# Editing a minibinder against a Bacteroidota hydrolase

The starting design is a 68-residue minibinder that lays its third strand alongside a strand of its target, a hydrolase from Bacteroidota (possibly a single domain of it). All structures and outcomes here are computed, and none has been measured.

Target: MILIGPKIDLTFTRSLFLSTLIQYNNQINNINMNVRFQWRFAPASDLFIVYTDNYYADLLRSKGSALVLKATYWLNL

Starting design: PPYYFYKVKKTIRYPDGGGRIVVVFVTVYVYPDDDGRSVRIDVVFAVVTADDEEELKAKLKEVAEIAN

In silico complex, binder last:
């Protein structure tokens, strides 16, 4: 059984982050990729972008993927 | 509880049980406070694509966790 999962975290500013996780599991023939981007563009307000994919490790062909954009905005009236 | 909730979901199914799902949520919360009110607006857009039903279900669960 081989399970290897490098993670790379980049902090560009106090408000801007990028995280990439790649996981290989030979027991289930899978490579998982998760890329997360976060931008705090105002107090309590965020833009969050996540891309995830799973590949058959032997073919490097996607078996499932998702792209998610989530934004939260706070305002006082 | 939300003041306003809007949801659109489009599903395209493949013969092998997979498919593509596109979801948009818009949720508005209004909180009273002493000097007025605070408004929170959440927008979620997601596209999920998978080869079979099991992978599609797994990706949908992952998306639900991200959206919360």
């Amino acid at each position: 059984m081989i399970l290897i999962g490098p993670k790379i975290d980049l902090t560009f500013t106090r408000s801007l982050f990028l995280s990439t996780l790649i996981q290989y599991n030979n027991q289930i023939n899978n490579i998982n990729m998760n890329v997360r981007f976060q931008w705090r563009f105002a107090p309590a307000s965020d833009l969050f972008i996540v891309y995830t994919d799973n590949y058959y490790a032997d073919l490097l062909r996607s078996k499932g993927s998702a792209l998610v954009l989530k934004a939260t905005y706070w305002l006082n009236l | 509880p939300p003041y306003y909730f809007y949801k659109v979901k489009k599903t395209i199914r493949y013969p092998d049980g997979g498919g593509r799902i596109v979801v948009v949520f818009v949720t508005v919360y209004v909180y009273p406070d002493d000097d007025g009110r605070s408004v929170r607006i959440d927008v979620v857009f997601a596209v999920v694509t998978a080869d079979d039903e099991e992978e599609l279900k797994a990706k949908l669960k992952e998306v639900a966790e991200i959206a919360n």

Backbone hydrogen bonds join binder residues 37 to 51 to the target stretch from L77 back to K63. The binder's helix lies across the neighboring surface, reaching target V50, T52, N54 and V68. Each candidate is made from, and compared with, the working design, meaning the best so far.

## Candidate 1: D42W + A50E

In the binder's third strand, D42 hydrogen-bonds to target T72, while A50 only grazes target K63 and G64. What happens with a larger residue at each?

Result: The edits are predicted to destabilize the complex severely. No reliable binding arrangement emerges. The bulky ring or the relocated negative charge may disrupt strand pairing, but their effects cannot be separated.

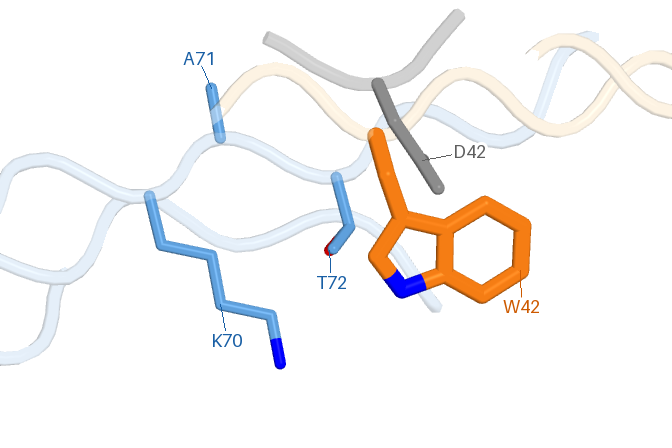
D42W beside target K70, A71 and T72, with the old side chain gray, the new one orange and target residues blue. The close-ups each come from a single predicted structure, whose polar contacts are dashed; a bond that most other predictions lack is treated as absent in the text.

## Candidate 2: R40E

Binder R40 lies against target T72 and W74. Does reversing its charge matter?

Result: Computed binding holds steady. Glutamate touches the same residues, suggesting that this contact depends little on charge.

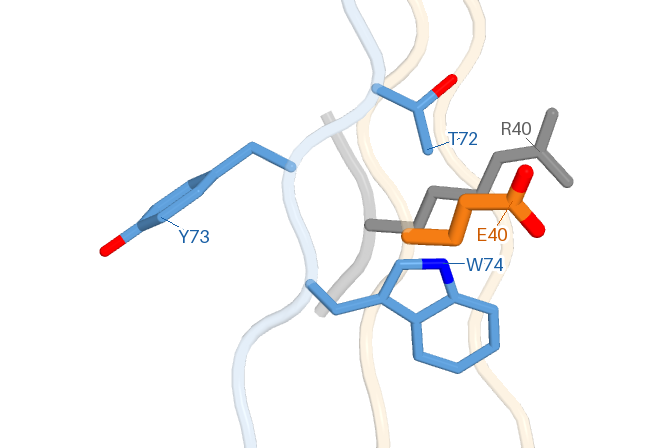
R40E with target T72, Y73 and W74.

## Candidate 3: V39L + D51E

Binder V39 pairs with the backbone of target L75 and touches L77. Loop residue D51 forms a salt bridge with target R61 and a backbone bond with K63. What does an extra carbon in each do?

Result: Predicted binding is stronger, and this becomes the working design. L39 keeps valine's contacts. E51 keeps aspartate's and also rests against target Y56, hydrogen-bonding to it. Elsewhere, binder R20 bonds to the backbone of target S62 and binder I41 meets target L75, while binder Y31, S38 and A46 lose contacts. Glutamate's longer reach plausibly helps, though neither edit is tested alone.

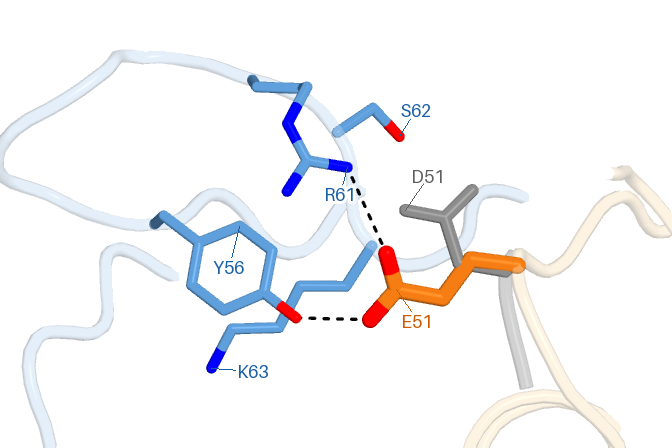
D51E with target Y56, R61, S62 and K63.

## Candidate 4: L39M + F45L

Binder L39 touches target L77, and the ring of binder F45 rests on target L69. Can other hydrophobic residues stand in?

Result: Predicted binding is essentially unchanged. M39 adds side-chain contact with target L75, while L45 loses it with L69. Both retain their backbone bonds, which may matter more.

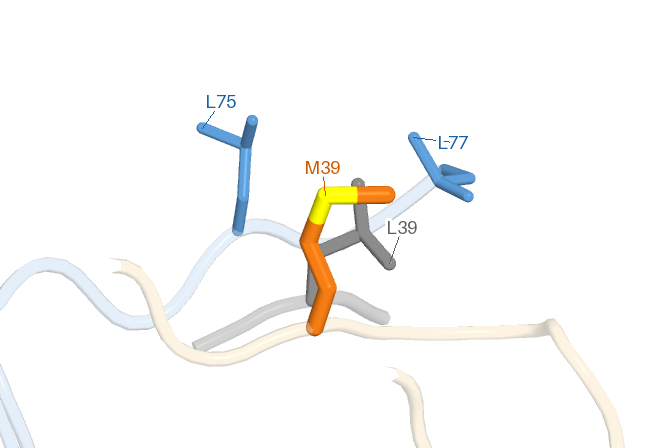
L39M with target L75 and L77.

## Candidate 5: L39W

Binder L39 sits near the start of the third strand, against target L77. How does a large ring fare here?

Result: Computed binding stays level. W39 keeps the backbone bond to target L75 but loses contact with L77, and binder I41 parts from L75. These side-chain contacts appear dispensable.

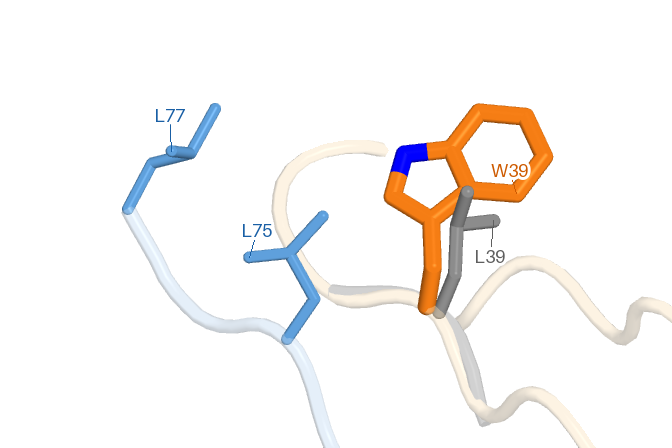
L39W with target L75 and L77.

## Candidate 6: I66M + N68M

Binder I66, in the helix, covers target V50 and V68, and terminal N68 makes a backbone hydrogen bond to target K70. What do methionines change?

Result: The predicted stability of the complex is similar. M66 trades target V68 for T52, and M68 merely brushes K70. This end of the binder seems adaptable.

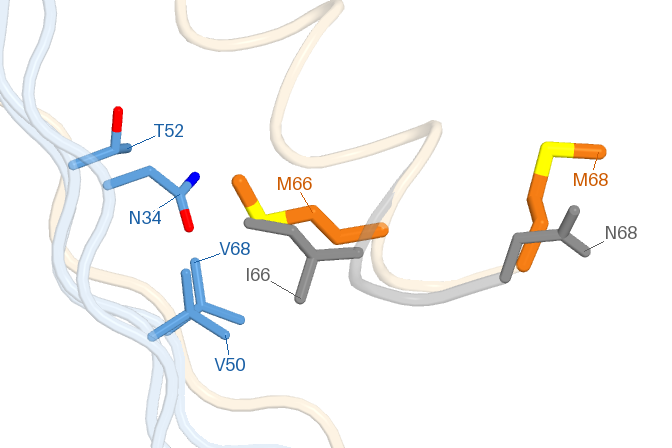
I66M + N68M with target N34, V50, T52 and V68.

## Candidate 7: V47I

Binder V47 pairs with target L67 through its backbone. Does a slightly larger branched residue make a difference?

Result: Computed binding is unaffected. Isoleucine, which also suits strands, keeps the pairing and adds no contact.

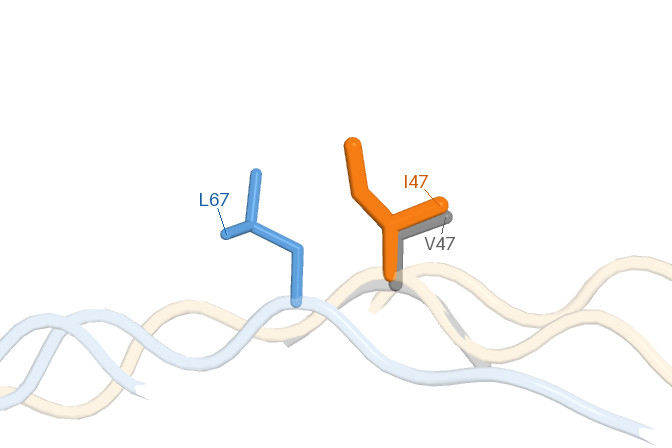
V47I with target L67.

## Candidate 8: E62R

From the helix, binder E62 hydrogen-bonds to target T52. What if it becomes long and positive?

Result: Predicted binding hardly shifts. R62 only skims target N34 and T52, and binder K59 also loses its bond to T52. New hydrogen bonds from binder T49 to target S65 may compensate.

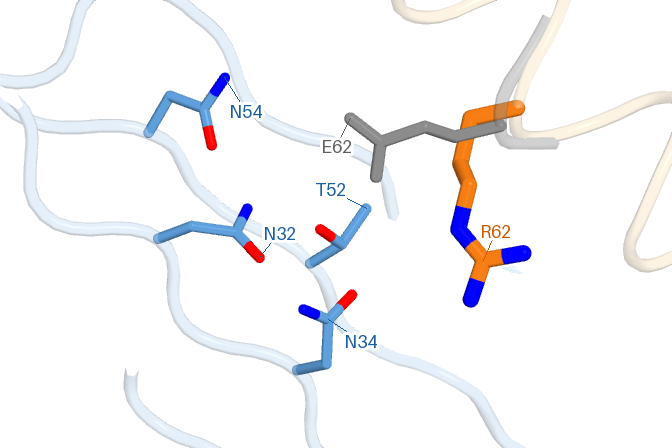
E62R with target N32, N34, T52 and N54.

## Candidate 9: R40M + K59N

Binder R40 touches target T72 and W74. Helix residue K59 hydrogen-bonds to target T52 and lies over G64 and S65. What follows from removing both charges?

Result: There is no clear change in computed binding. M40 preserves arginine's contacts, but N59 makes only glancing ones, and binder E62 loses its bond to T52. Binder T49 again gains bonds to target S65, possibly offsetting the losses.

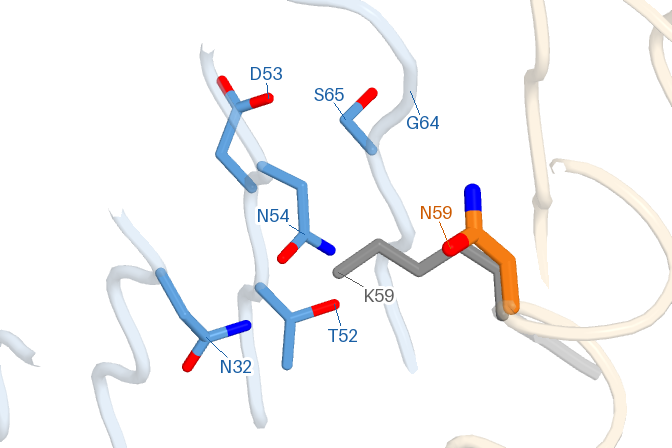
K59N with target T52, N54, G64 and S65.

## Candidate 10: F45Y

Binder F45 meets target L69 with both backbone and ring. What does adding a hydroxyl do?

Result: Predicted binding remains comparable. Y45 keeps both contacts, and its hydroxyl finds no target partner. Binder I41 loses touch with target L75 at no apparent cost.

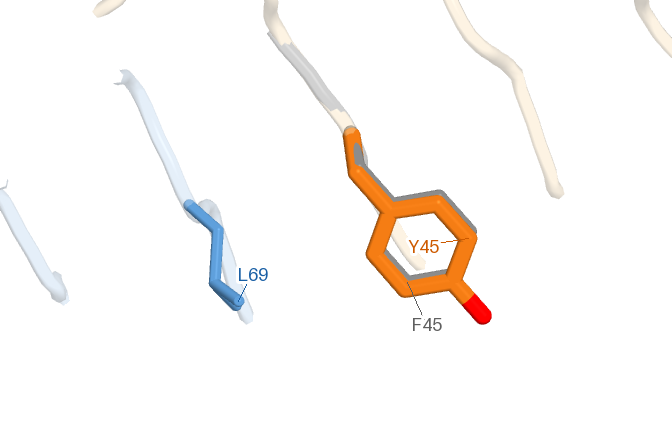
F45Y with target L69.

## Candidate 11: I41V + E62H

Binder I41 pairs with target Y73 and touches L75, while binder E62 bonds to target T52. How do valine and histidine compare?

Result: Computed binding goes down. V41 keeps the pairing but misses L75, H62 makes no lasting target contact, and binder K59 loses its bond to T52. Similar losses are tolerated separately in earlier candidates, so their combination may be responsible.

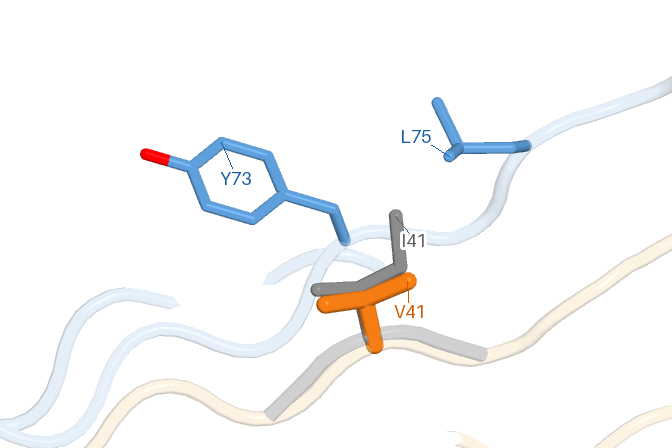
I41V with target Y73 and L75.

## Candidate 12: E55Q

Binder E55, early in the helix, rests against target K63. Does its negative charge count?

Result: The modelled complex is about as stable as before. Q55 keeps the contact, so charge attraction probably contributes little. Binder D33 also comes to touch target W74.

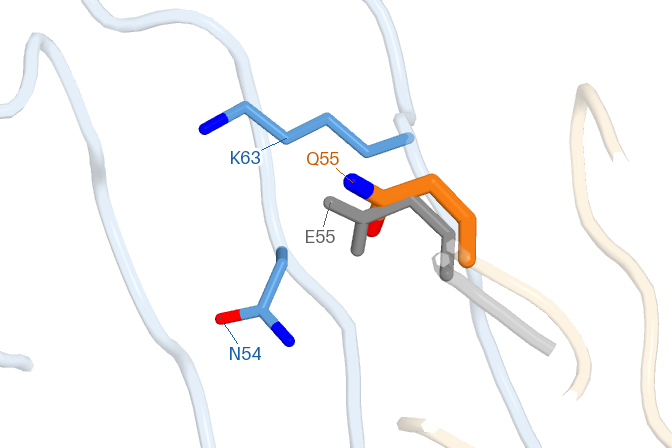
E55Q with target N54 and K63.

## Candidate 13: S38K

Binder S38 opens the third strand, against target W74. What does a long, charged side chain do there?

Result: Computed binding is much the same. K38 only brushes target W74, L75 and N76. Binder Y31 and A46 regain contacts as R20 and I41 lose theirs, perhaps an even exchange.

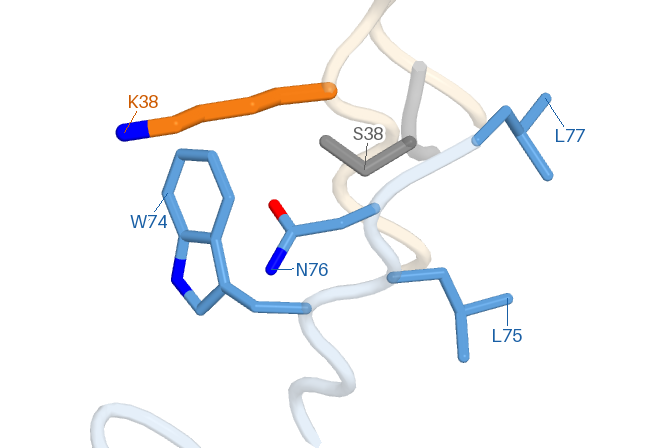
S38K with target W74, L75, N76 and L77.

## Candidate 14: F45W + V48Y

Binder F45 lies on target L69, and binder V48 lightly touches target S65 and A66. What happens with large aromatics at both?

Result: Predicted binding is far weaker. Y48 settles against A66, but W45 retains only its backbone bond. Binder R20 and K59 lose their bonds to target S62 and T52. Leucine at 45 loses the same L69 contact without clear cost, so added bulk is a likelier cause, though either edit could be responsible.

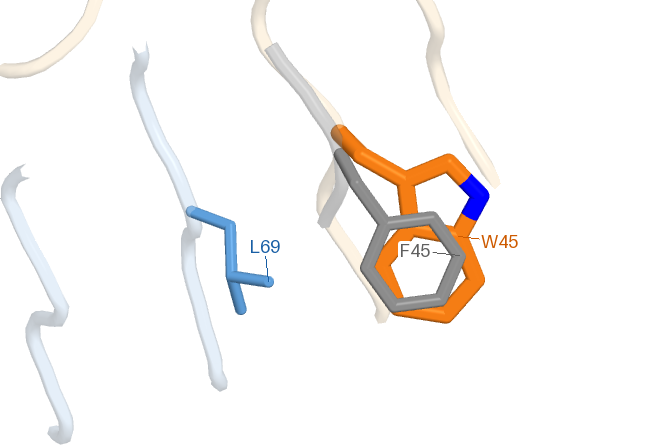
F45W with target L69.

## Candidate 15: A67F

At the helix end, the backbone of binder A67 hydrogen-bonds to target K70. What does a ring bring?

Result: Computed binding moves neither way. F67 lies against target V68 and K70 but gives up the hydrogen bond, and the two effects may cancel.

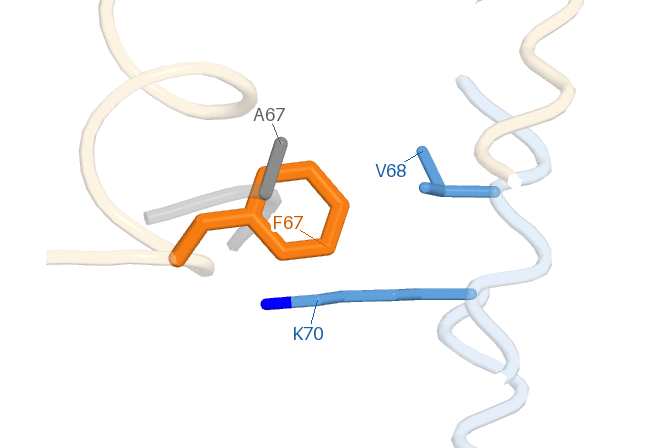
A67F with target V68 and K70.

## Candidate 16: V44R

Midway along the strand, binder V44 rests against target K70. How does arginine fare?

Result: The edit is predicted to destabilize the complex. R44 still touches K70, but brings a positive charge close to the lysine's, and repulsion is the likely cost. Binder R20 also loses its bond to target S62, while binder A46 regains target V68.

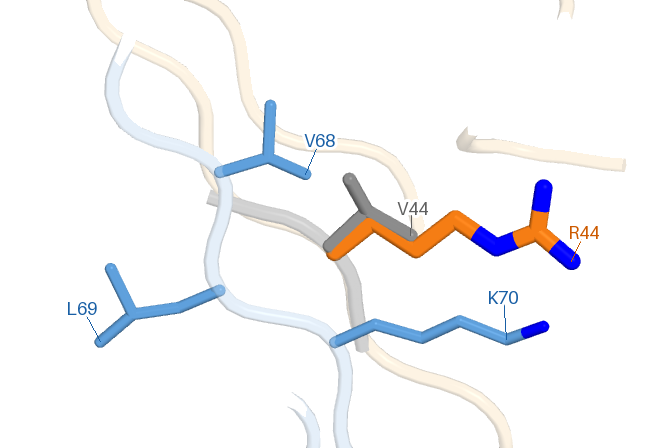
V44R with target V68, L69 and K70.

## Candidate 17: K59M

Binder K59 bonds to target T52 and stretches over G64 and S65. What does an uncharged side chain of similar length do?

Result: Computed binding goes up, and K59M joins the working design. M59 loses the T52 bond but covers target G64, S65 and A66. Binder E62 gains hydrogen bonds to target N32 and N54, while binder I41 leaves target L75. Asparagine at 59, tried alongside R40M, brings no gain, so nonpolar length probably matters beyond simply removing the charge.

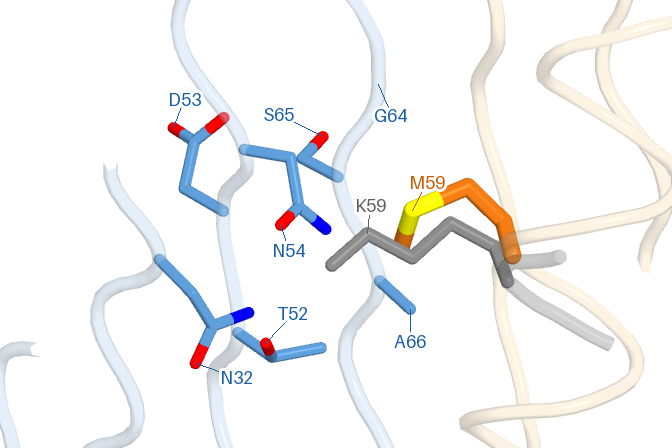
K59M with target N32, T52, N54, G64, S65 and A66.

## Candidate 18: A50G

Binder A50 ends the third strand, just grazing target K63 and G64. Does its methyl group matter?

Result: Predicted binding weakens. G50 makes the same faint contacts, so these do not explain the drop. Binder R20 loses its bond to target S62, and binder A46 gains contact with target V68. Glycine's flexibility may loosen the backbone next to binder E51.

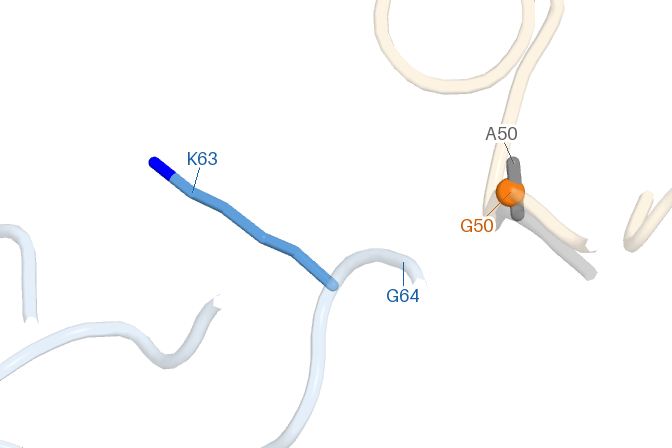
A50G with target K63 and G64.

## Candidate 19: D42E

Binder D42 hydrogen-bonds to target T72. What if the same charge reaches farther?

Result: Computed binding shows no real change. E42 loses the bond and only skims target K70, A71 and T72, so that bond seems optional. At target W74, binder S38 gains a hydrogen bond as binder R40 loses contact.

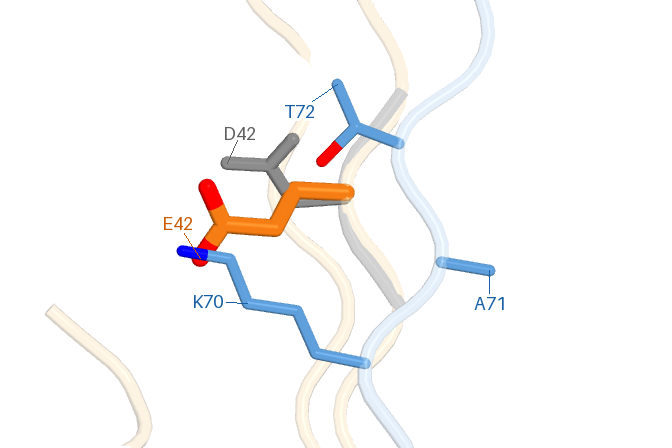
D42E with target K70, A71 and T72.

## The final design

The best design overall is candidate 17, carrying V39L + D51E + K59M. Its interface is modelled with confidence, and its predicted binding is stronger than the starting design's.

Final design: PPYYFYKVKKTIRYPDGGGRIVVVFVTVYVYPDDDGRSLRIDVVFAVVTAEDEEELKAMLKEVAEIAN

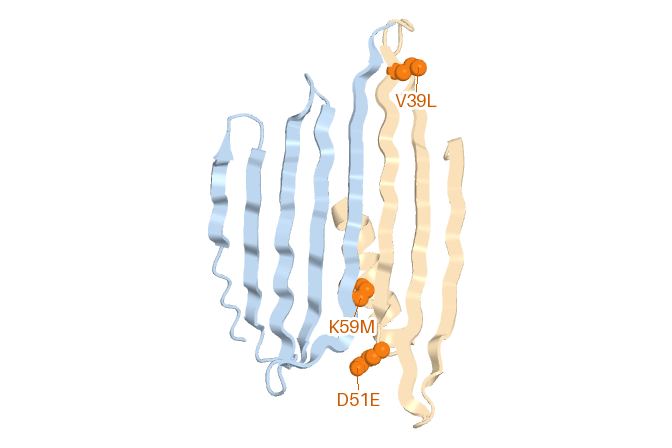
The final complex, with the target pale blue, the binder pale orange and side chains that differ from the start as orange spheres.

## What this target wants

The predictions favor a binder strand whose backbone, at positions 37, 39, 41, 43, 45, 47, 49 and 51, pairs with target L77 through K63. Several side chains along it can vary: binder 39 accepts leucine, methionine or tryptophan, 40 accepts either charge or methionine, and 45 accepts phenylalanine, tyrosine or leucine.

The gains in predicted binding center on the patch around target Y56 and R61 to A66. Methionine is favored at binder 59, covering target G64 to A66, with binder E62 bonding to target N32, T52 and N54. Glutamate at binder 51 reaches both target Y56 and R61, though its benefit is seen only together with V39L. Farther along the helix, hydrophobic V63 and I66 cover target V68 and V50.

The predictions disfavor arginine at binder 44, beside target K70, and glycine at binder 50. They also argue against I41V + E62H and, most strongly, the bulkier pairs D42W + A50E and F45W + V48Y, although no single edit in these pairs can be blamed.